The target is the LexA DNA-binding domain protein from Caldicellulosiruptor.

Target sequence: MLSERQMHILSFIKSFHEDKKYGPTIKEIADGTGYSTTTVRNELISLEKRGFITRERGKYRTIVIN

Starting nanobody binder, numbered sequentially like the target: QVQLQESGGGLVQAGSSLRLACAATGSTSSIRAMGWYRQAPGKQRGMVAIIMSSGITLKADSVKGRFTISRDNAKNTVYLQMNSLKPEDTATYYCHAYELIRRGGGYEEYDYWGQGTQVTVSS

Here is the predicted structure of the unmutated complex.
Amino acid sequence: MLSERQMHILSFIKSFHEDKKYGPTIKEIADGTGYSTTTVRNELISLEKRGFITRERGKYRTIVIN
Amino acid sequence: QVQLQESGGGLVQAGSSLRLACAATGSTSSIRAMGWYRQAPGKQRGMVAIIMSSGITLKADSVKGRFTISRDNAKNTVYLQMNSLKPEDTATYYCHAYELIRRGGGYEEYDYWGQGTQVTVSS
Repeated sequence: MLSERQMHILSFIKSFHEDKKYGPTIKEIADGTGYSTTTVRNELISLEKRGFITRERGKYRTIVIN
Repeated sequence: QVQLQESGGGLVQAGSSLRLACAATGSTSSIRAMGWYRQAPGKQRGMVAIIMSSGITLKADSVKGRFTISRDNAKNTVYLQMNSLKPEDTATYYCHAYELIRRGGGYEEYDYWGQGTQVTVSS
């Protein structure tokens, strides 16, 4: 079950990918959604643990929706 | 504090259009996003469309090409234009606003919800 903030963040990542053809940074997600960077970071950790996204630790622009 | 009032719901036939409005009142200057979520009986609430303070919009795949979200900043009102309505769009539609306020070196985050407006689409 996804929270409203998680649905918003996933939708933003999908839209960003469709437009740019690469994954957004945490700052780009925060700037785009209006959430704080702390909120974005925490929701991405949760989404990754639950299998909704994949990313490579320490690598640039690696967020992918599964 | 922010209060949200929805209007524009109703009972219509498939293929019809409706326009929902959500008026925000109170201290609205720190709202970062507004949008619409919907919930049908027995289902979880799902995202429909969001407009961010930048003006960029997001839509669920199921409504792309049929629904349009827009904002009138002078009225602090967000609209959802719903075209080509289907029975599957039947739900209670809730307006939502997200507010981010910087206070004391941190952030306060608030979510506001309207009471909901019913949209029923008959076949």

All structures and effects on binding described here are computed, not measured.

## Trial 1: Positions 32 and 52

Carrying R to N at position 32 and M to L at position 52, the binder is predicted to attach far less firmly. Its R32 in CDR1 rests against target G34, and its M52 in CDR2 against target F12. The variant has no reliable pose, and neither swap can be singled out.

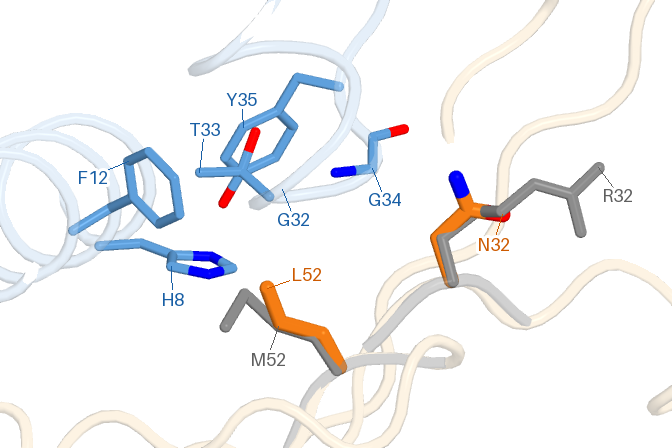
R32N and M52L overlaid on the earlier pose near H8, F12 and G34, with old side chains gray, new ones orange and target residues blue. Only one of the repeated predictions is pictured each time, with dashes for its possible hydrogen bonds; only those that persist from model to model count as bonds in the text.

## Trial 2: Position 109

With E to R at position 109, predicted affinity falls sharply. This CDR3 glutamate forms a salt bridge with target R5 and a hydrogen bond with target T39. Arginine would put two positive charges together, which may explain why no convincing complex emerges.

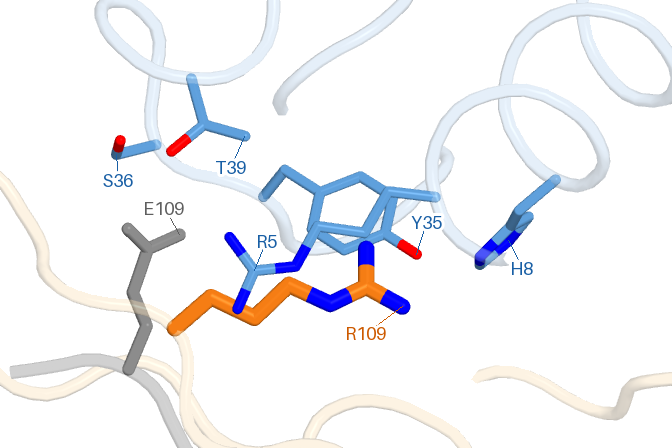
E109R overlaid on the earlier pose near target R5 and T39.

## Trial 3: Position 58

The modelled interface after L to F at position 58 is plausibly much less stable. The CDR2 leucine lies against S11 and F12 on a target helix. Phenylalanine leaves the binder's placement uncertain, perhaps because its rigid ring needs too much room.

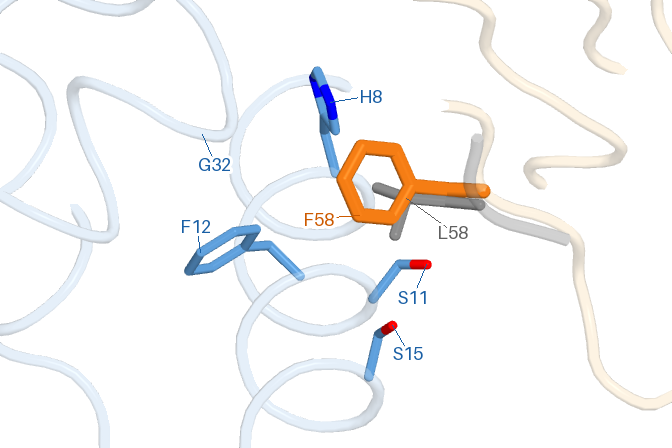
L58F beside target S11 and F12.

## Trial 4: Position 58

The swap of L to V at position 58 is predicted to destabilize binding. Valine still touches target S11 and F12, but binder M52 trades target F12 for G32, and binder D61 comes close to the similarly negative target E18. These shifts may contribute, though they do not establish the cause.

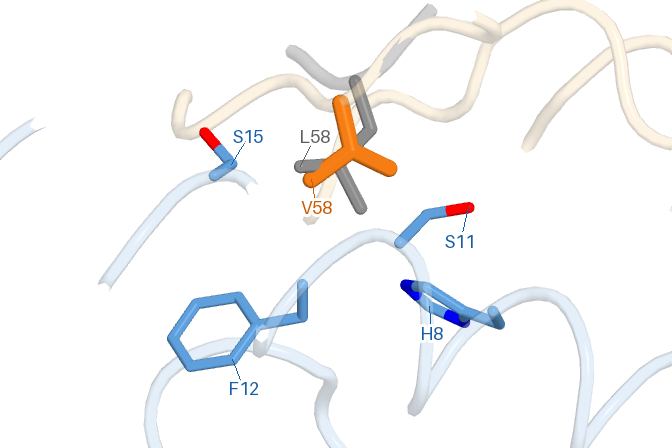
L58V beside target S11 and F12.

## Trial 5: Position 111

The model suggests that D to T at position 111 leaves affinity far lower than before. Like E109, this CDR3 aspartate forms a salt bridge with target R5. Neutral threonine cannot supply that pairing, a likely reason the variant lacks a dependable pose.

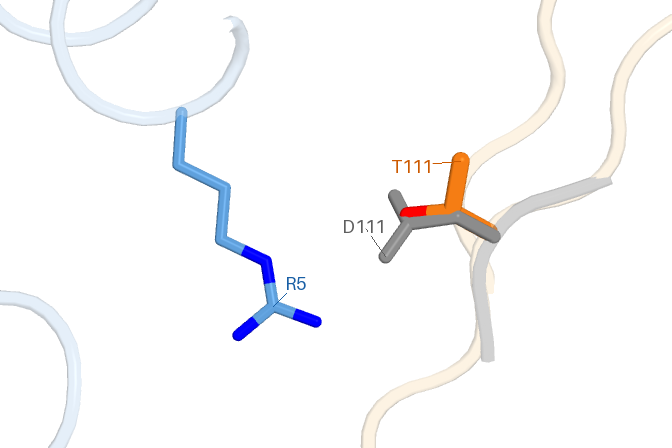
D111T overlaid on the earlier pose near target R5.

## Trial 6: Positions 98 and 100

Carrying Y to T at position 98 and L to F at position 100, the binder is expected to hold much more weakly. In CDR3, Y98 leans on target Y35, while L100 only grazes target G34, Y35 and S36. The new arrangement is unresolved, and either the lost ring or the added bulk could be responsible.

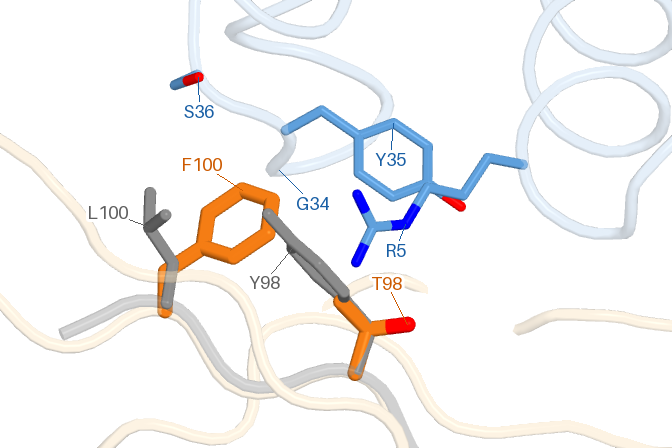
Y98T and L100F overlaid on the earlier pose near target G34, Y35 and S36.

## Trial 7: Position 58

With L to Y at position 58, computed affinity drops steeply. No credible pose replaces leucine's fit against target S11 and F12. Tyrosine fares like phenylalanine, supporting the inference that an aromatic ring is too large here.

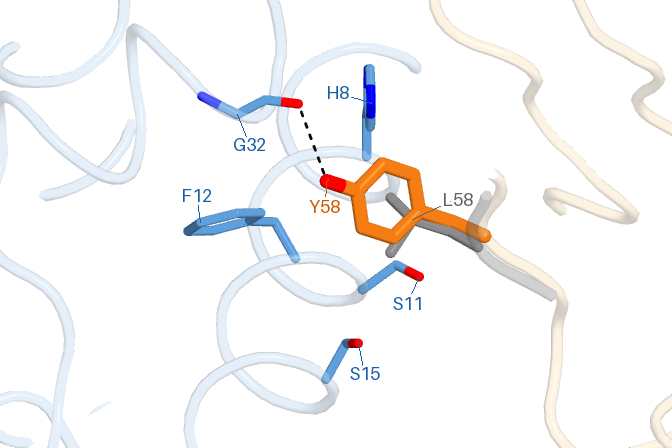
L58Y beside target S11 and F12.

## Trial 8: Position 59

The predicted interface after K to H at position 59 is plausibly about as stable as before. The CDR2 lysine merely brushes target S11 and histidine makes no lasting contact, so little seems to be at stake. The starting design remains the running best.

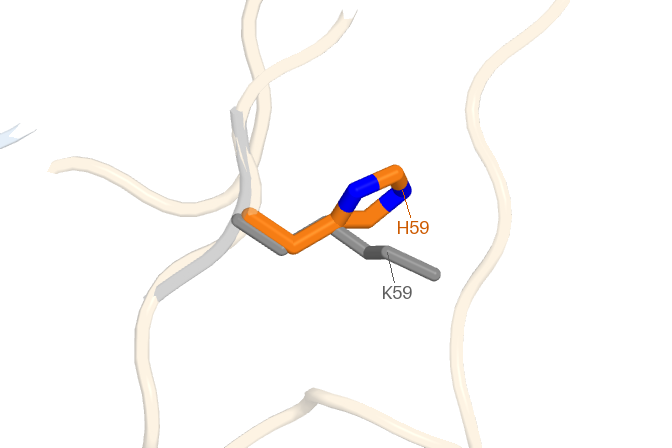
K59H, with no target residue close enough to be drawn.

## Trial 9: Position 32

The swap of R to G at position 32 comes out as strongly destabilizing in the prediction. Glycine removes the side chain that covers target G34 and makes the loop more flexible. Either effect could explain why the binder no longer docks convincingly.

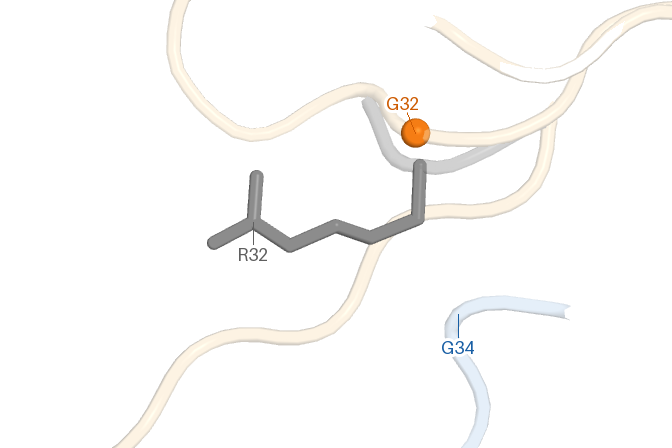
R32G overlaid on the earlier pose near target G34.

## Trial 10: Position 111

The model suggests that D to N at position 111 leaves affinity much lower, with no trustworthy pose. Asparagine keeps roughly the shape of aspartate but lacks its charge. Together with the threonine result, this points to the salt bridge with target R5 as what matters.

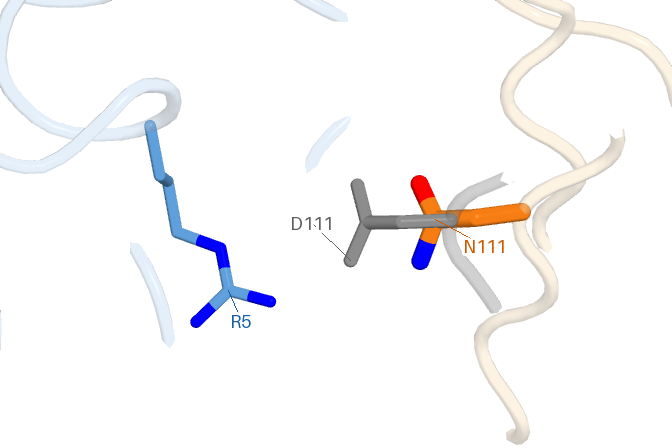
D111N beside target R5.

## Trial 11: Positions 33 and 100

Carrying A to D at position 33 and L to V at position 100, the binder is predicted to grip far less firmly, and its pose is uncertain. Its A33 in CDR1 lightly touches target H8 and T33, and its L100 skims target G34 to S36. Burying a new charge could be costly, but the two effects cannot be separated.

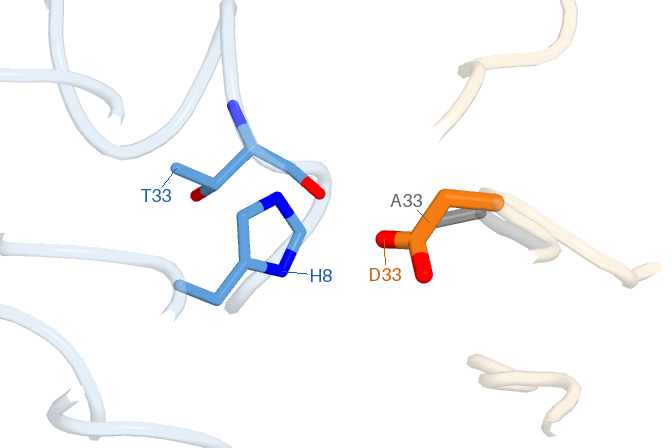
A33D overlaid on the earlier pose near target H8 and T33.

## Trial 12: Position 58

With L to I at position 58, modelled affinity falls a long way. Isoleucine matches leucine in size and hydrophobicity, yet gives no reliable placement against target S11 and F12. The contacts do not explain so large an effect.

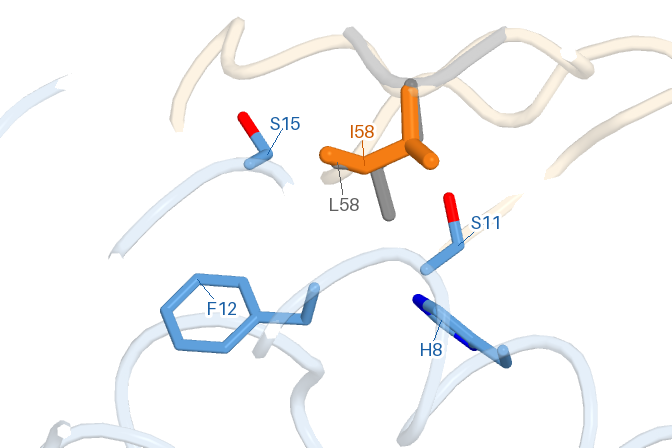
L58I overlaid on the earlier pose near target S11 and F12.

## Trial 13: Positions 52 and 98

The predicted interface after M to V at position 52 and Y to F at position 98 is plausibly more stable. Where methionine touched target F12, the shorter valine sits against target G32 and T33. Phenylalanine, lacking tyrosine's hydroxyl, keeps the contact with target Y35 and adds R5 and G34.

Elsewhere, binder I56 meets target G32, binder E109 gains a hydrogen bond to target S36, and binder Q44 gains one to the backbone of target L2. The two nonpolar side chains may let the binder settle more snugly, though neither can take the credit alone. Both swaps are carried forward in the new running best.

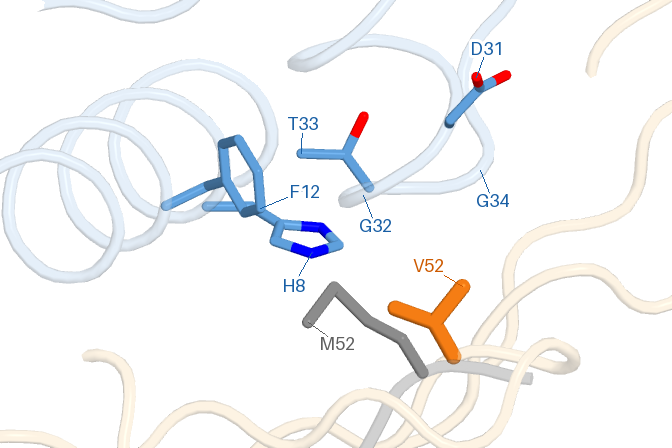
M52V near target F12, G32 and T33.

## Trial 14: Positions 98 and 100

Swapping F to E at position 98 and L to Y at position 100 is predicted to destabilize binding severely. The binder gives up the ring lying against target R5, G34 and Y35, and gains bulk where leucine just reaches target G34 and S36. Glutamate might in principle pair with R5, but no convincing complex results, and either swap could be at fault.

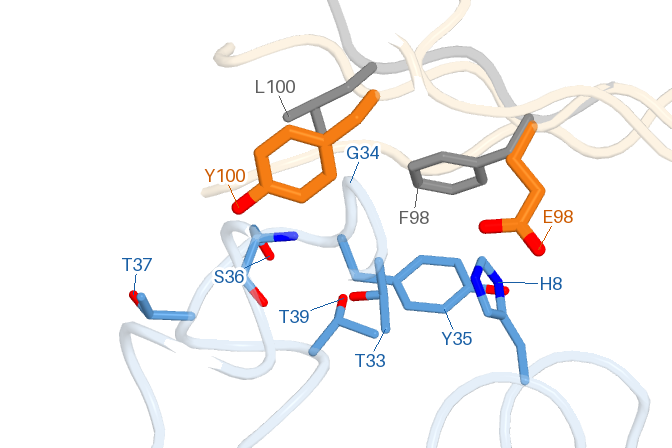
F98E and L100Y overlaid on the earlier pose near target G34, Y35 and S36.

## Trial 15: Position 110

The model suggests that Y to Q at position 110 leaves affinity about where it was. This CDR3 tyrosine has no consistent target contact, and glutamine only grazes target R5, so the position appears peripheral. The running best keeps Y110.

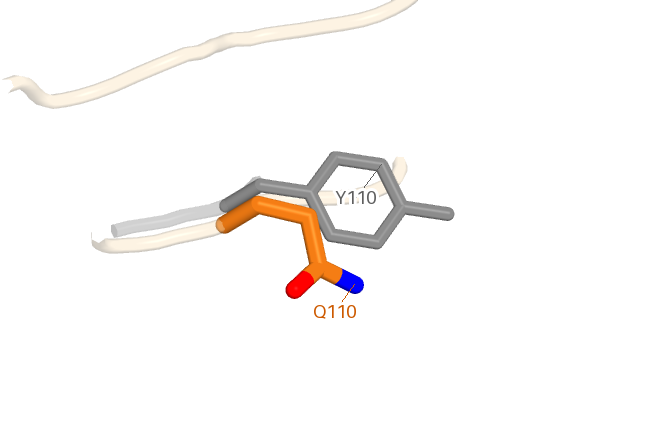
Y110Q, with no target residue near enough to be drawn.

## Trial 16: Positions 98 and 110

Carrying F to W at position 98 and Y to N at position 110, the binder is expected to attach much less firmly, without a dependable pose. Tryptophan may crowd target R5, G34 and Y35, where phenylalanine fits. It is the likelier cause because binder Y110 makes no steady contact, but asparagine is untested alone.

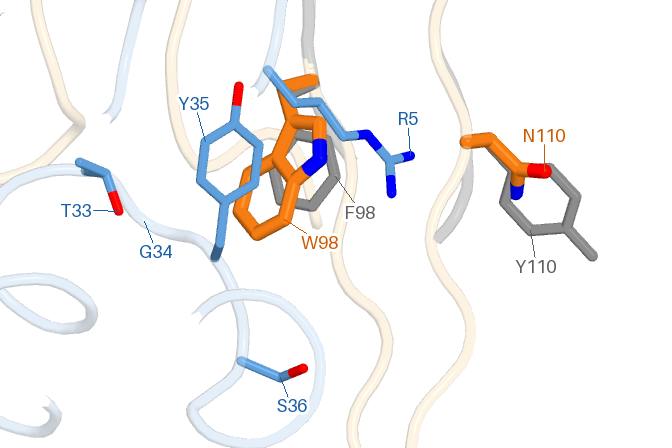
F98W and Y110N overlaid on the earlier pose near target R5, G34 and Y35.

## Trial 17: Positions 52 and 58

With V to Y at position 52 and L to S at position 58, predicted affinity plunges and the pose becomes uncertain. Tyrosine brings a large ring to valine's place against target G32 and T33, while serine offers less surface than leucine to target S11 and F12. Crowding, lost packing or both could be involved.

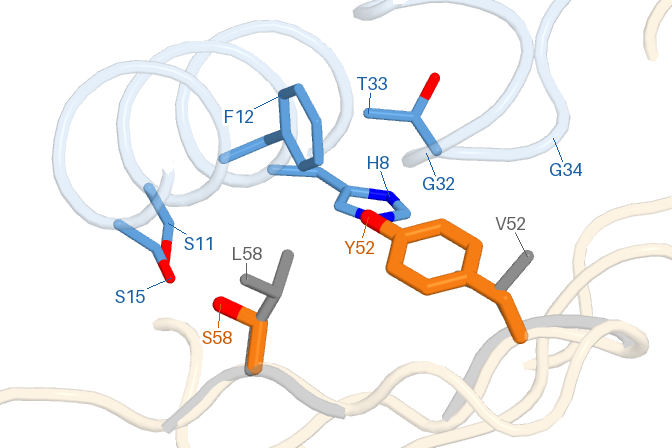
V52Y and L58S overlaid on the earlier pose near target S11, F12, G32 and T33.

## Trial 18: Position 58

The modelled interface after L to T at position 58 is plausibly more stable. Threonine keeps leucine's contacts with target S11 and F12 and adds H8. Binder M47 also reaches target H8, and binder D61 packs against target K14, although binder Q44 loses its hydrogen bond to the target backbone.

A compact, partly polar side chain may suit this partly polar helix face. The similarly shaped valine was tried before positions 52 and 98 changed, so threonine's hydroxyl cannot be credited with certainty. The swap is kept in the running best.

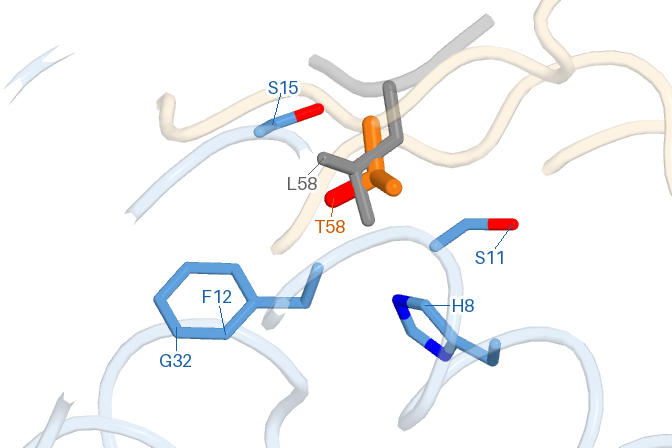
L58T beside target H8, S11 and F12.

## What the predictions favor

The best design overall carries V52, T58 and F98. It has a confidently modelled interface and is predicted to bind far better than the starting design.

Final sequence: QVQLQESGGGLVQAGSSLRLACAATGSTSSIRAMGWYRQAPGKQRGMVAIIVSSGITTKADSVKGRFTISRDNAKNTVYLQMNSLKPEDTATYYCHAFELIRRGGGYEEYDYWGQGTQVTVSS

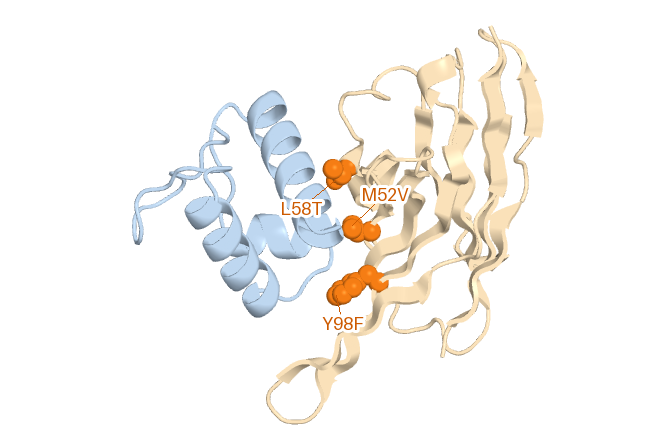
The whole final complex, with the target pale blue, the binder pale orange and side chains that differ from the start as orange spheres.

The predictions favor acidic side chains at binder positions 109 and 111, both paired with target R5. They also favor keeping R32 against target G34. Around these, modest size seems to suit the target: valine at 52 against G32 and T33 together with phenylalanine at 98 against R5, G34 and Y35, and threonine at 58 against H8, S11 and F12.

The binder's framework supplies contacts that no trial tests. Y37 and W113 meet target E4, M47 covers target M7, H8 and S11, and D61 and K64 form salt bridges with target K14 and E18, respectively. Binder positions 59 and 110 each tolerate a swap without a predicted gain.

The predictions argue against removing or reversing the negative charges facing target R5, placing glycine at binder position 32, or using aromatic rings, isoleucine or valine at 58. They also disfavor, on the weaker evidence of paired swaps, tyrosine at 52, aspartate at 33, replacing L100, and either losing or enlarging the ring at 98.